The binder covered a largely hydrophobic patch of helices and loops, with a more polar loop along one edge, on an SCP2 domain-containing protein from the Asgard group of archaea. All structures and binding effects described here were computed, and none was measured.

Target sequence: MSFKEKLEKTAKKVSMFSNLAGPLIGSILPIANSNVFFNIEDGTGCTMEIRDLNIEIKDGRVEPVSLELSGKETNFLDLINGDRSFASAWVNELVSVKGVKNNLLNALVIGMILSM

Starting nanobody: DVQLVESGGGLVQPGGSLRLSCAASGRTIIGDNMGWFRQAPGKAREFVVAINPFGITRDAVSLEGRFTISRDNAKNTVYLQINSLRPEDTAVYYCASFLPSFAGRIRDEEAYDYWGQGTLVTVSS

Modelled complex:
Amino acid sequence: MSFKEKLEKTAKKVSMFSNLAGPLIGSILPIANSNVFFNIEDGTGCTMEIRDLNIEIKDGRVEPVSLELSGKETNFLDLINGDRSFASAWVNELVSVKGVKNNLLNALVIGMILSM
Amino acid sequence: DVQLVESGGGLVQPGGSLRLSCAASGRTIIGDNMGWFRQAPGKAREFVVAINPFGITRDAVSLEGRFTISRDNAKNTVYLQINSLRPEDTAVYYCASFLPSFAGRIRDEEAYDYWGQGTLVTVSS
Repeated sequence: MSFKEKLEKTAKKVSMFSNLAGPLIGSILPIANSNVFFNIEDGTGCTMEIRDLNIEIKDGRVEPVSLELSGKETNFLDLINGDRSFASAWVNELVSVKGVKNNLLNALVIGMILSM
Repeated sequence: DVQLVESGGGLVQPGGSLRLSCAASGRTIIGDNMGWFRQAPGKAREFVVAINPFGITRDAVSLEGRFTISRDNAKNTVYLQINSLRPEDTAVYYCASFLPSFAGRIRDEEAYDYWGQGTLVTVSS
């Protein structure tokens, strides 16, 4: 199963959780509306569109992109399979992150969602 | 603070099944990673299975899918279904929780902040 396919499954589960959690969701997922581009260095990239705590995955780069995560597909698979934490992947340069200056909280929450 | 209380342990025959419960109190666990660990006599505590807030599960590959975790957020409770029980499954089973973070791994015992007292499962030999 590809990273994009796993990310689509995760996005559905997060969206369902957001709809069921009601008022608690802001305390659990403090994430802003944004587009996050996954630059898969050895494959086709995809964009995570976050709108009112619902998440949709689209092929390719879909502007406006506020955060970009770059790495090989195996590194993204290690995250989404729970084999590596986001902090470890970032510190060891297995995944790089652009756009952190104005989006640190979103980057950390996205990293948490990917690797939890 | 959350308090976790395991129940459902006991003596079972090889090949049998058992369902353990972990009741949480003090706050809702809807946003927690929940895990089951076990400690056999004379051995280190080891990861069994866990579930995140979204319902995604992780298990120990060596246990061959015989252990299934589920959560019922309305009851603030987590369950462990153990199938095809073997004598080597004899252990104290612990429920544990932590709030997700970008650094904590759900498989790592060290990530878990809250622990139950454990419930003993004995599989006759």

Residues are numbered sequentially along each chain, without an antibody numbering scheme. In the starting model, the binder's CDR2 lay against target K13, V14, F17 and the C-terminal M116, while CDR3 reached target M112 and the stretch from N81 to A87. A script chose each mutation and applied it to the incumbent, the best design up to that point.

## Variant 1: S101D

After S101D, predicted affinity for the target was far lower. The binder's S101, in CDR3, had only grazed target M112, and the aspartate variant could not be placed on the target with confidence. A charge beside this hydrophobic patch may have been costly to shield from water. The starting design remained the incumbent.

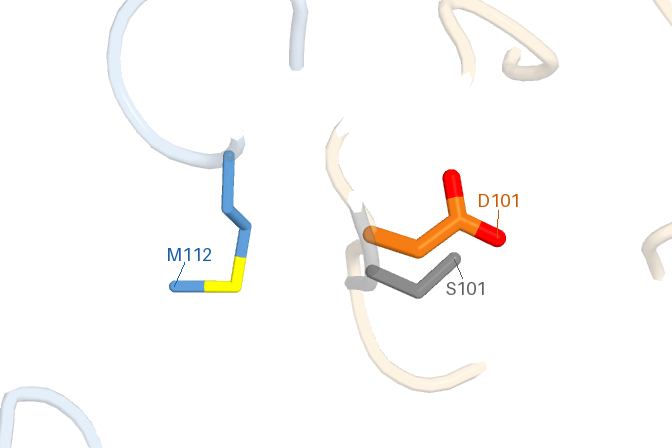
S101D laid onto the earlier design's pose near target M112, with the old side chain gray, the new one orange and target residues blue. Here and below, any dashes link polar atoms that lie close in one sampled model; the discussion ignores those that don't recur across predictions.

## Variant 2: F54E

Against the incumbent, F54E lost heavily on predicted affinity and was dropped. The binder's F54, in CDR2, had nestled among target V14, F17, L29, I113 and M116. With glutamate there, no reliable binding mode emerged. The likely cause was trading an aromatic ring suited to that greasy pocket for a carboxylate that prefers water.

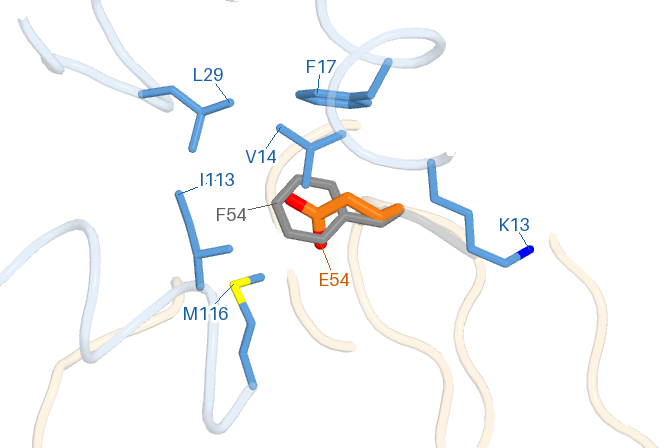
F54E laid onto the earlier design's pose, with target K13, V14, F17, L29, I113 and M116.

## Variant 3: R58T

Grafting R58T onto the incumbent greatly loosened its modelled grip. The CDR2 arginine had hydrogen-bonded to the backbone of target I80 and M116 and rested against N81. The threonine variant had no trustworthy pose and was discarded. Its short side chain probably could not reach across to those backbone groups.

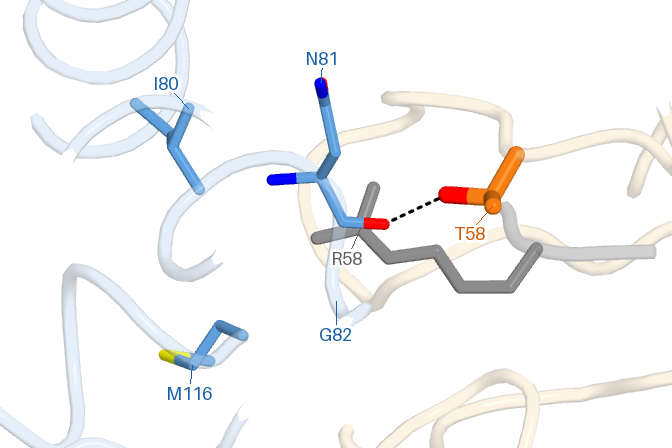
R58T with target I80, N81, G82 and M116.

## Variant 4: R105E

After R105E, computed affinity fell sharply, so the arginine stayed. This CDR3 residue had lain along target D83, R84 and S85, hydrogen-bonding to the D83 backbone. The glutamate variant's placement was uncertain, but putting a negative charge near target D83 was a plausible source of trouble.

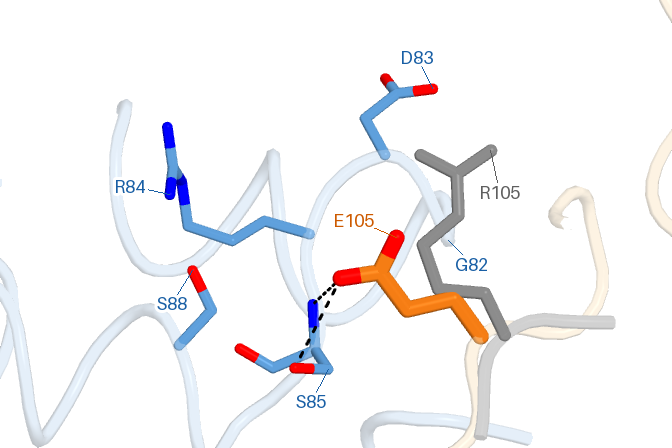
R105E with target G82, D83, R84, S85 and S88.

## Variant 5: S101F

The S101F variant lost to the incumbent by a wide margin in predicted affinity and was set aside. Phenylalanine might have extended the serine's faint contact with target M112, yet no convincing complex formed in the model. Since aspartate had also failed, charge alone could not explain this position. The CDR3 loop may have needed a small, neutral residue here.

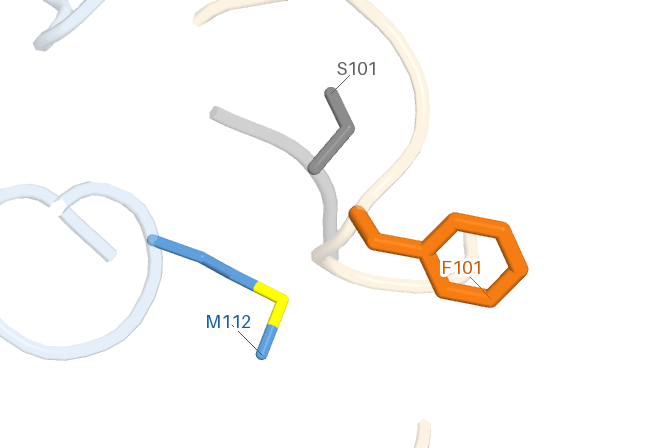
S101F laid onto the earlier design's pose, beside target M112.

## Variant 6: A103H

Putting A103H into the incumbent made its predicted hold much weaker. The binder's A103, in CDR3, had just brushed target S85 and A87, and the histidine variant found no dependable pose. A rigid, polar ring may have fitted poorly so close to the target loop. The starting design still led.

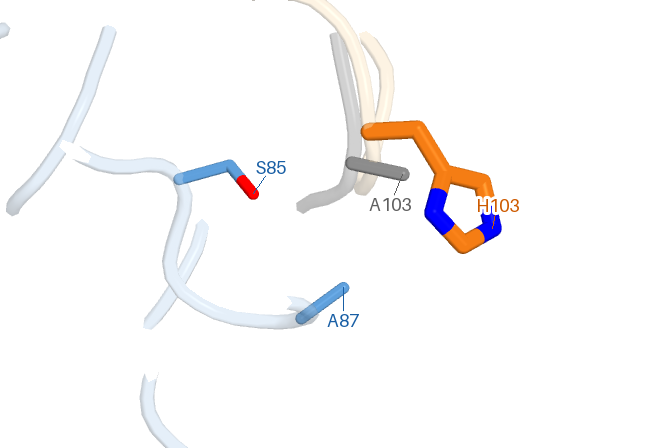
A103H with target S85 and A87.

## Variant 7: R58H

After R58H, predicted affinity was far higher, and this variant became the incumbent. Like arginine, the binder's new histidine hydrogen-bonded to the backbone of target M116 and lay against N81, but its other backbone partner shifted from I80 to N81. Histidine plausibly kept the reach and hydrogen bonding needed to span these sites, which threonine could not manage, while having less flexibility to give up than arginine.

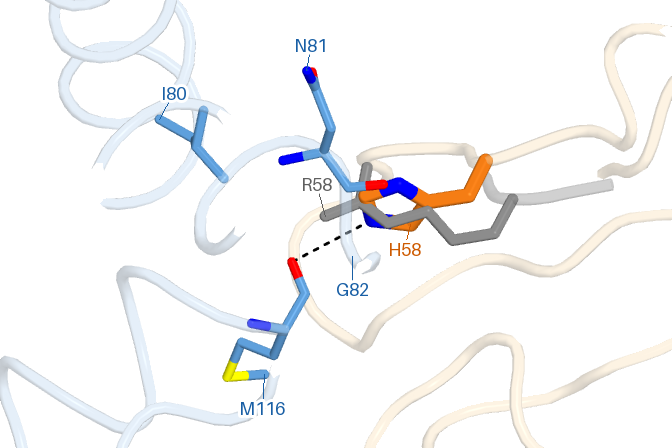
R58H with target I80, N81, G82 and M116.

## Variant 8: P53D

Against the new incumbent, P53D lost badly on computed affinity and was not kept. The CDR2 proline had sat against target M116, whereas the aspartate variant could not be positioned reliably. The mutation put a charge beside a nonpolar side chain, and it may also have relaxed the turn presenting the binder's F54.

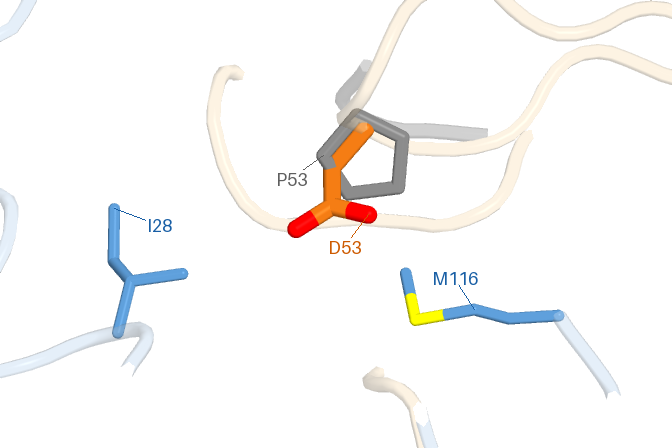
P53D laid onto the earlier design's pose, with target I28 and M116.

## Variant 9: F102T

Grafting F102T onto the incumbent drastically loosened its predicted grip, so phenylalanine was retained. The binder's F102, in CDR3, had contacted target F86, A87, L108 and M112, while its backbone hydrogen-bonded to those of F86 and A87. The threonine variant yielded no credible pose. Threonine could in principle make the same backbone bonds, which suggested that the ring's hydrophobic bulk was needed to seat the loop.

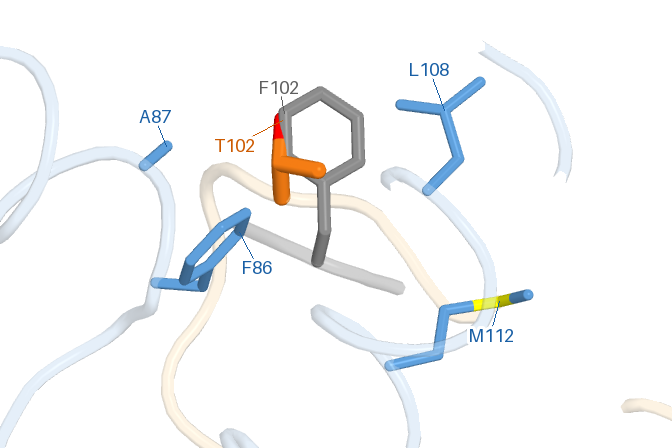
F102T with target F86, A87, L108 and M112.

## Variant 10: A103L

After A103L, modelled affinity was lower, and the mutation was left behind. Alanine and leucine both hydrogen-bonded to target S85 through the binder's backbone. The larger side chain added no clear interaction, and the contacts did not explain the decline.

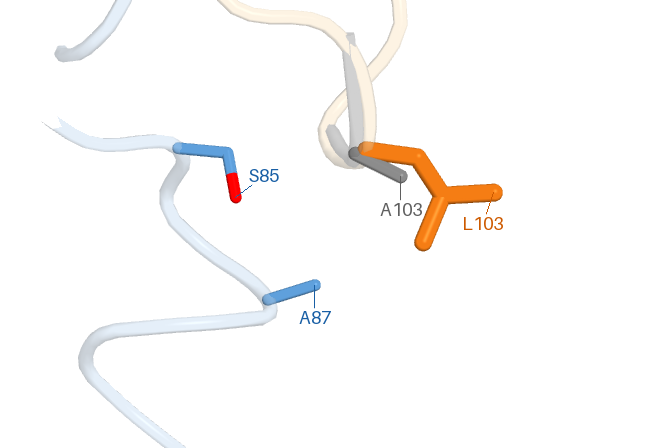
A103L with target S85 and A87.

## Variant 11: R105T

The R105T variant won on predicted affinity and took over as incumbent, carrying R58H with it. In the R58H design, the binder's R105 had leaned on target D83 and R84 without its original hydrogen bond, and threonine kept those contacts. A compact, neutral residue may have covered this edge more cheaply than a flexible arginine, while avoiding the likely repulsion between glutamate and target D83.

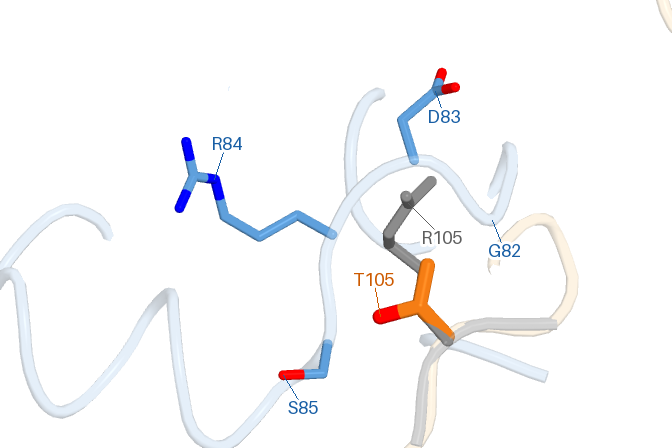
R105T with target G82, D83, R84 and S85.

## Variant 12: I56W

Adding I56W to the incumbent loosened its computed grip considerably, and it was rejected. The CDR2 isoleucine had touched target T10 and K13, while tryptophan touched K9 and K13. Elsewhere, binder F102 gained contact with target G111, and binder T105 gained a hydrogen bond to the G82 backbone but left D83. Binder F54 also lost contact with target I113. The bulky indole seemed to have shifted the binder enough to disturb F54's pocket.

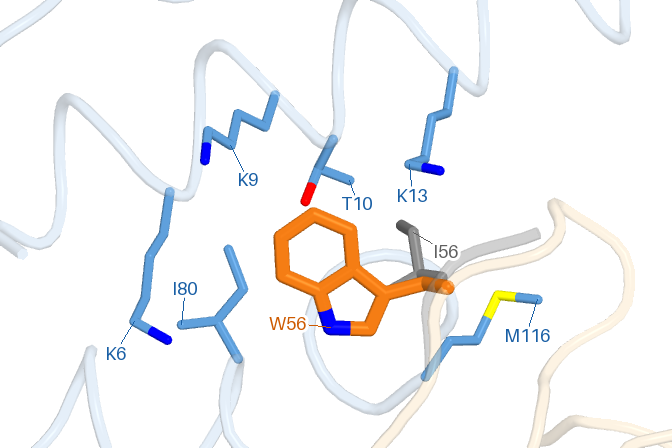
I56W with target K6, K9, T10, K13, I80 and M116.

## Variant 13: P100S

After P100S, predicted affinity was much lower, leaving the incumbent in place. The binder's P100, in CDR3, had pressed against target M112 and M116, and the serine variant gave no well-defined complex. Serine offered less nonpolar surface to the methionines and probably left the loop leading to F102 more mobile.

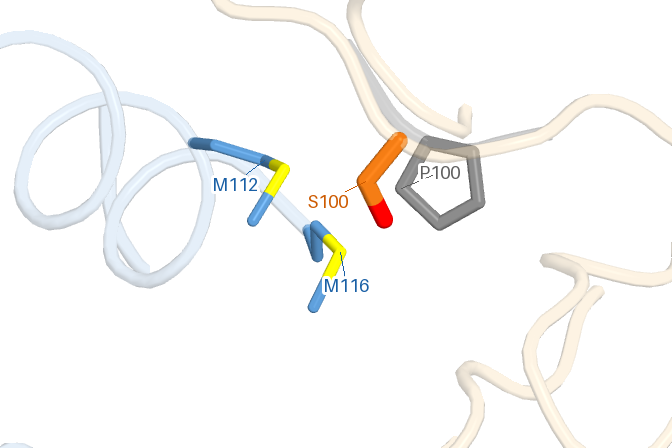
P100S with target M112 and M116.

## Variant 14: A103L

Against the incumbent, now R58H/R105T, A103L roughly tied on predicted affinity and was not adopted. Alanine had made only glancing contact with target S85 and A87 in this background. The leucine variant had a backbone hydrogen bond to S85, and the binder's I30, in CDR1, gained contact with target F17. These additions brought no clear net benefit.

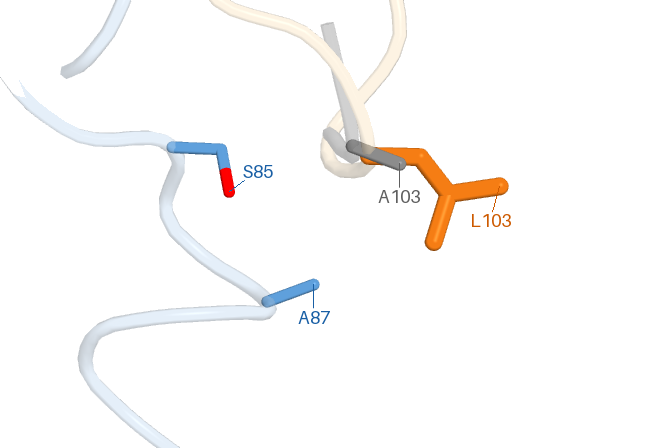
A103L in the R58H/R105T background, with target S85 and A87.

## Variant 15: G104V

Grafting G104V onto the incumbent improved its predicted grip, and the mutation was carried forward. The CDR3 glycine had skimmed target S85 and S115, and valine skimmed only S85. Binder T105 and R107 both lost packing against target D83, although R107 kept its salt bridge. The contacts did not account for the gain. One possibility was that replacing glycine stiffened the loop in a useful shape.

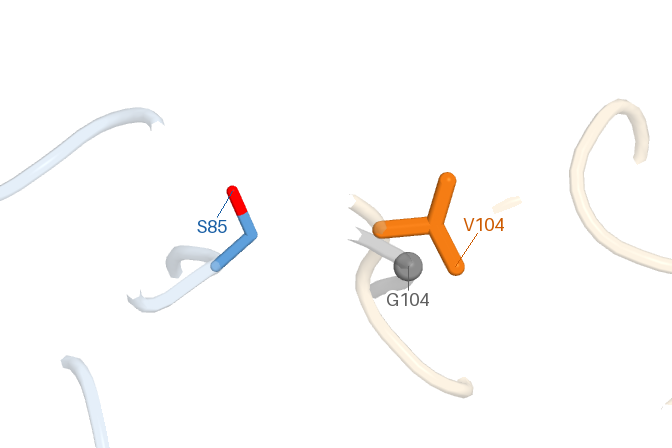
G104V beside target S85.

## Variant 16: R107W

After R107W, computed affinity dropped steeply, so the incumbent stood. The binder's R107, in CDR3, had formed a salt bridge with target D83 and hydrogen bonds to the backbone of N81 and G82. Tryptophan lay against G82 and kept that hydrogen bond, but lost the others, and binder H58 no longer packed against target N81. A neutral ring apparently could not replace arginine's charge and multiple donors.

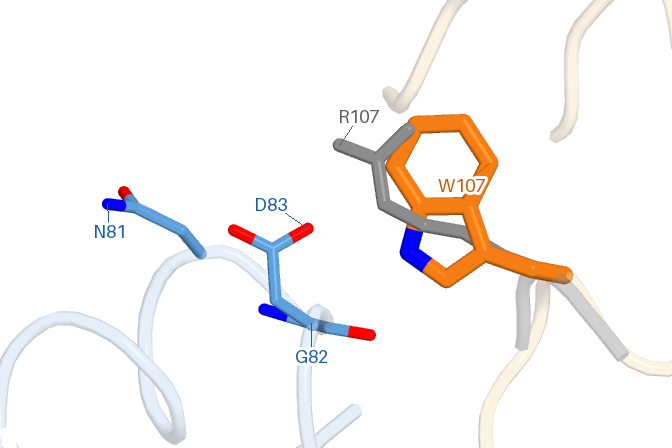
R107W with target N81, G82 and D83.

## Variant 17: A103L

Against the R58H/G104V/R105T incumbent, A103L was about level on predicted affinity, and alanine stayed. Either residue made the backbone hydrogen bond to target S85, while the leucine variant lost packing between binder F102 and target A87. The extra bulk again seemed to offer nothing useful.

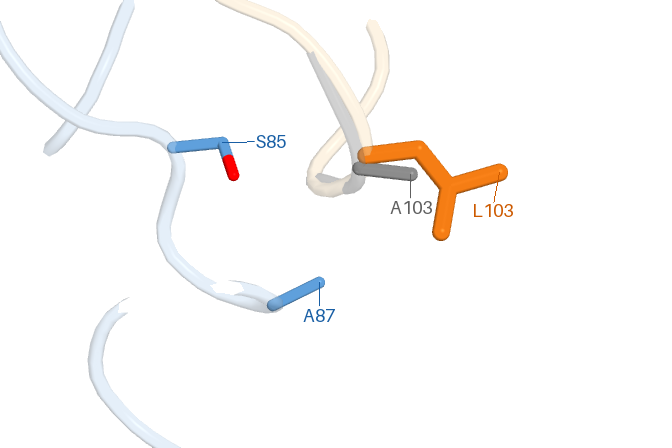
A103L in the R58H/G104V/R105T background, with target S85 and A87.

## The resulting design

The best design overall was R58H/G104V/R105T. Its predicted affinity was far above the starting nanobody's, and its interface was modelled with confidence. R58H gave the largest step.

Final sequence: DVQLVESGGGLVQPGGSLRLSCAASGRTIIGDNMGWFRQAPGKAREFVVAINPFGITHDAVSLEGRFTISRDNAKNTVYLQINSLRPEDTAVYYCASFLPSFAVTIRDEEAYDYWGQGTLVTVSS

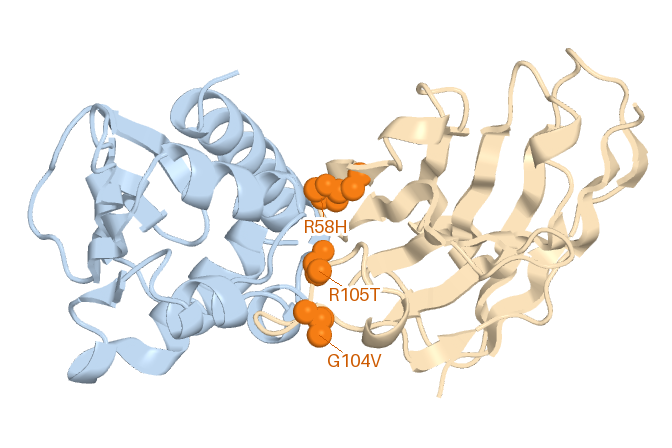
The whole final complex, with the target pale blue, the binder pale orange and the side chains that differ from the start as orange spheres.

## What this target wanted from a binder

The predictions favored two aromatic anchors on the binder: F54 in the pocket of target V14, F17, L29, I113 and M116, and F102 against target F86, A87, L108 and M112. Binder prolines 53 and 100 supported them, covering the target's methionines and probably shaping the loops. Each polar or charged replacement tried at these four positions fared far worse.

Along the target's polar loop, the models favored histidine at binder position 58, linking the backbones of target N81 and M116, and arginine at 107, pairing with target D83. Neutral threonine was preferred at binder position 105 and valine at 104, although neither gain was explained by new contacts.

Around those residues, the predictions favored modest side chains on the binder: serine at 101, isoleucine at 56 and alanine at 103, where leucine at best tied and histidine did much worse. They argued against large rings at those positions, tryptophan at 107, threonine at 58, and acidic residues beside the hydrophobic patch or target D83.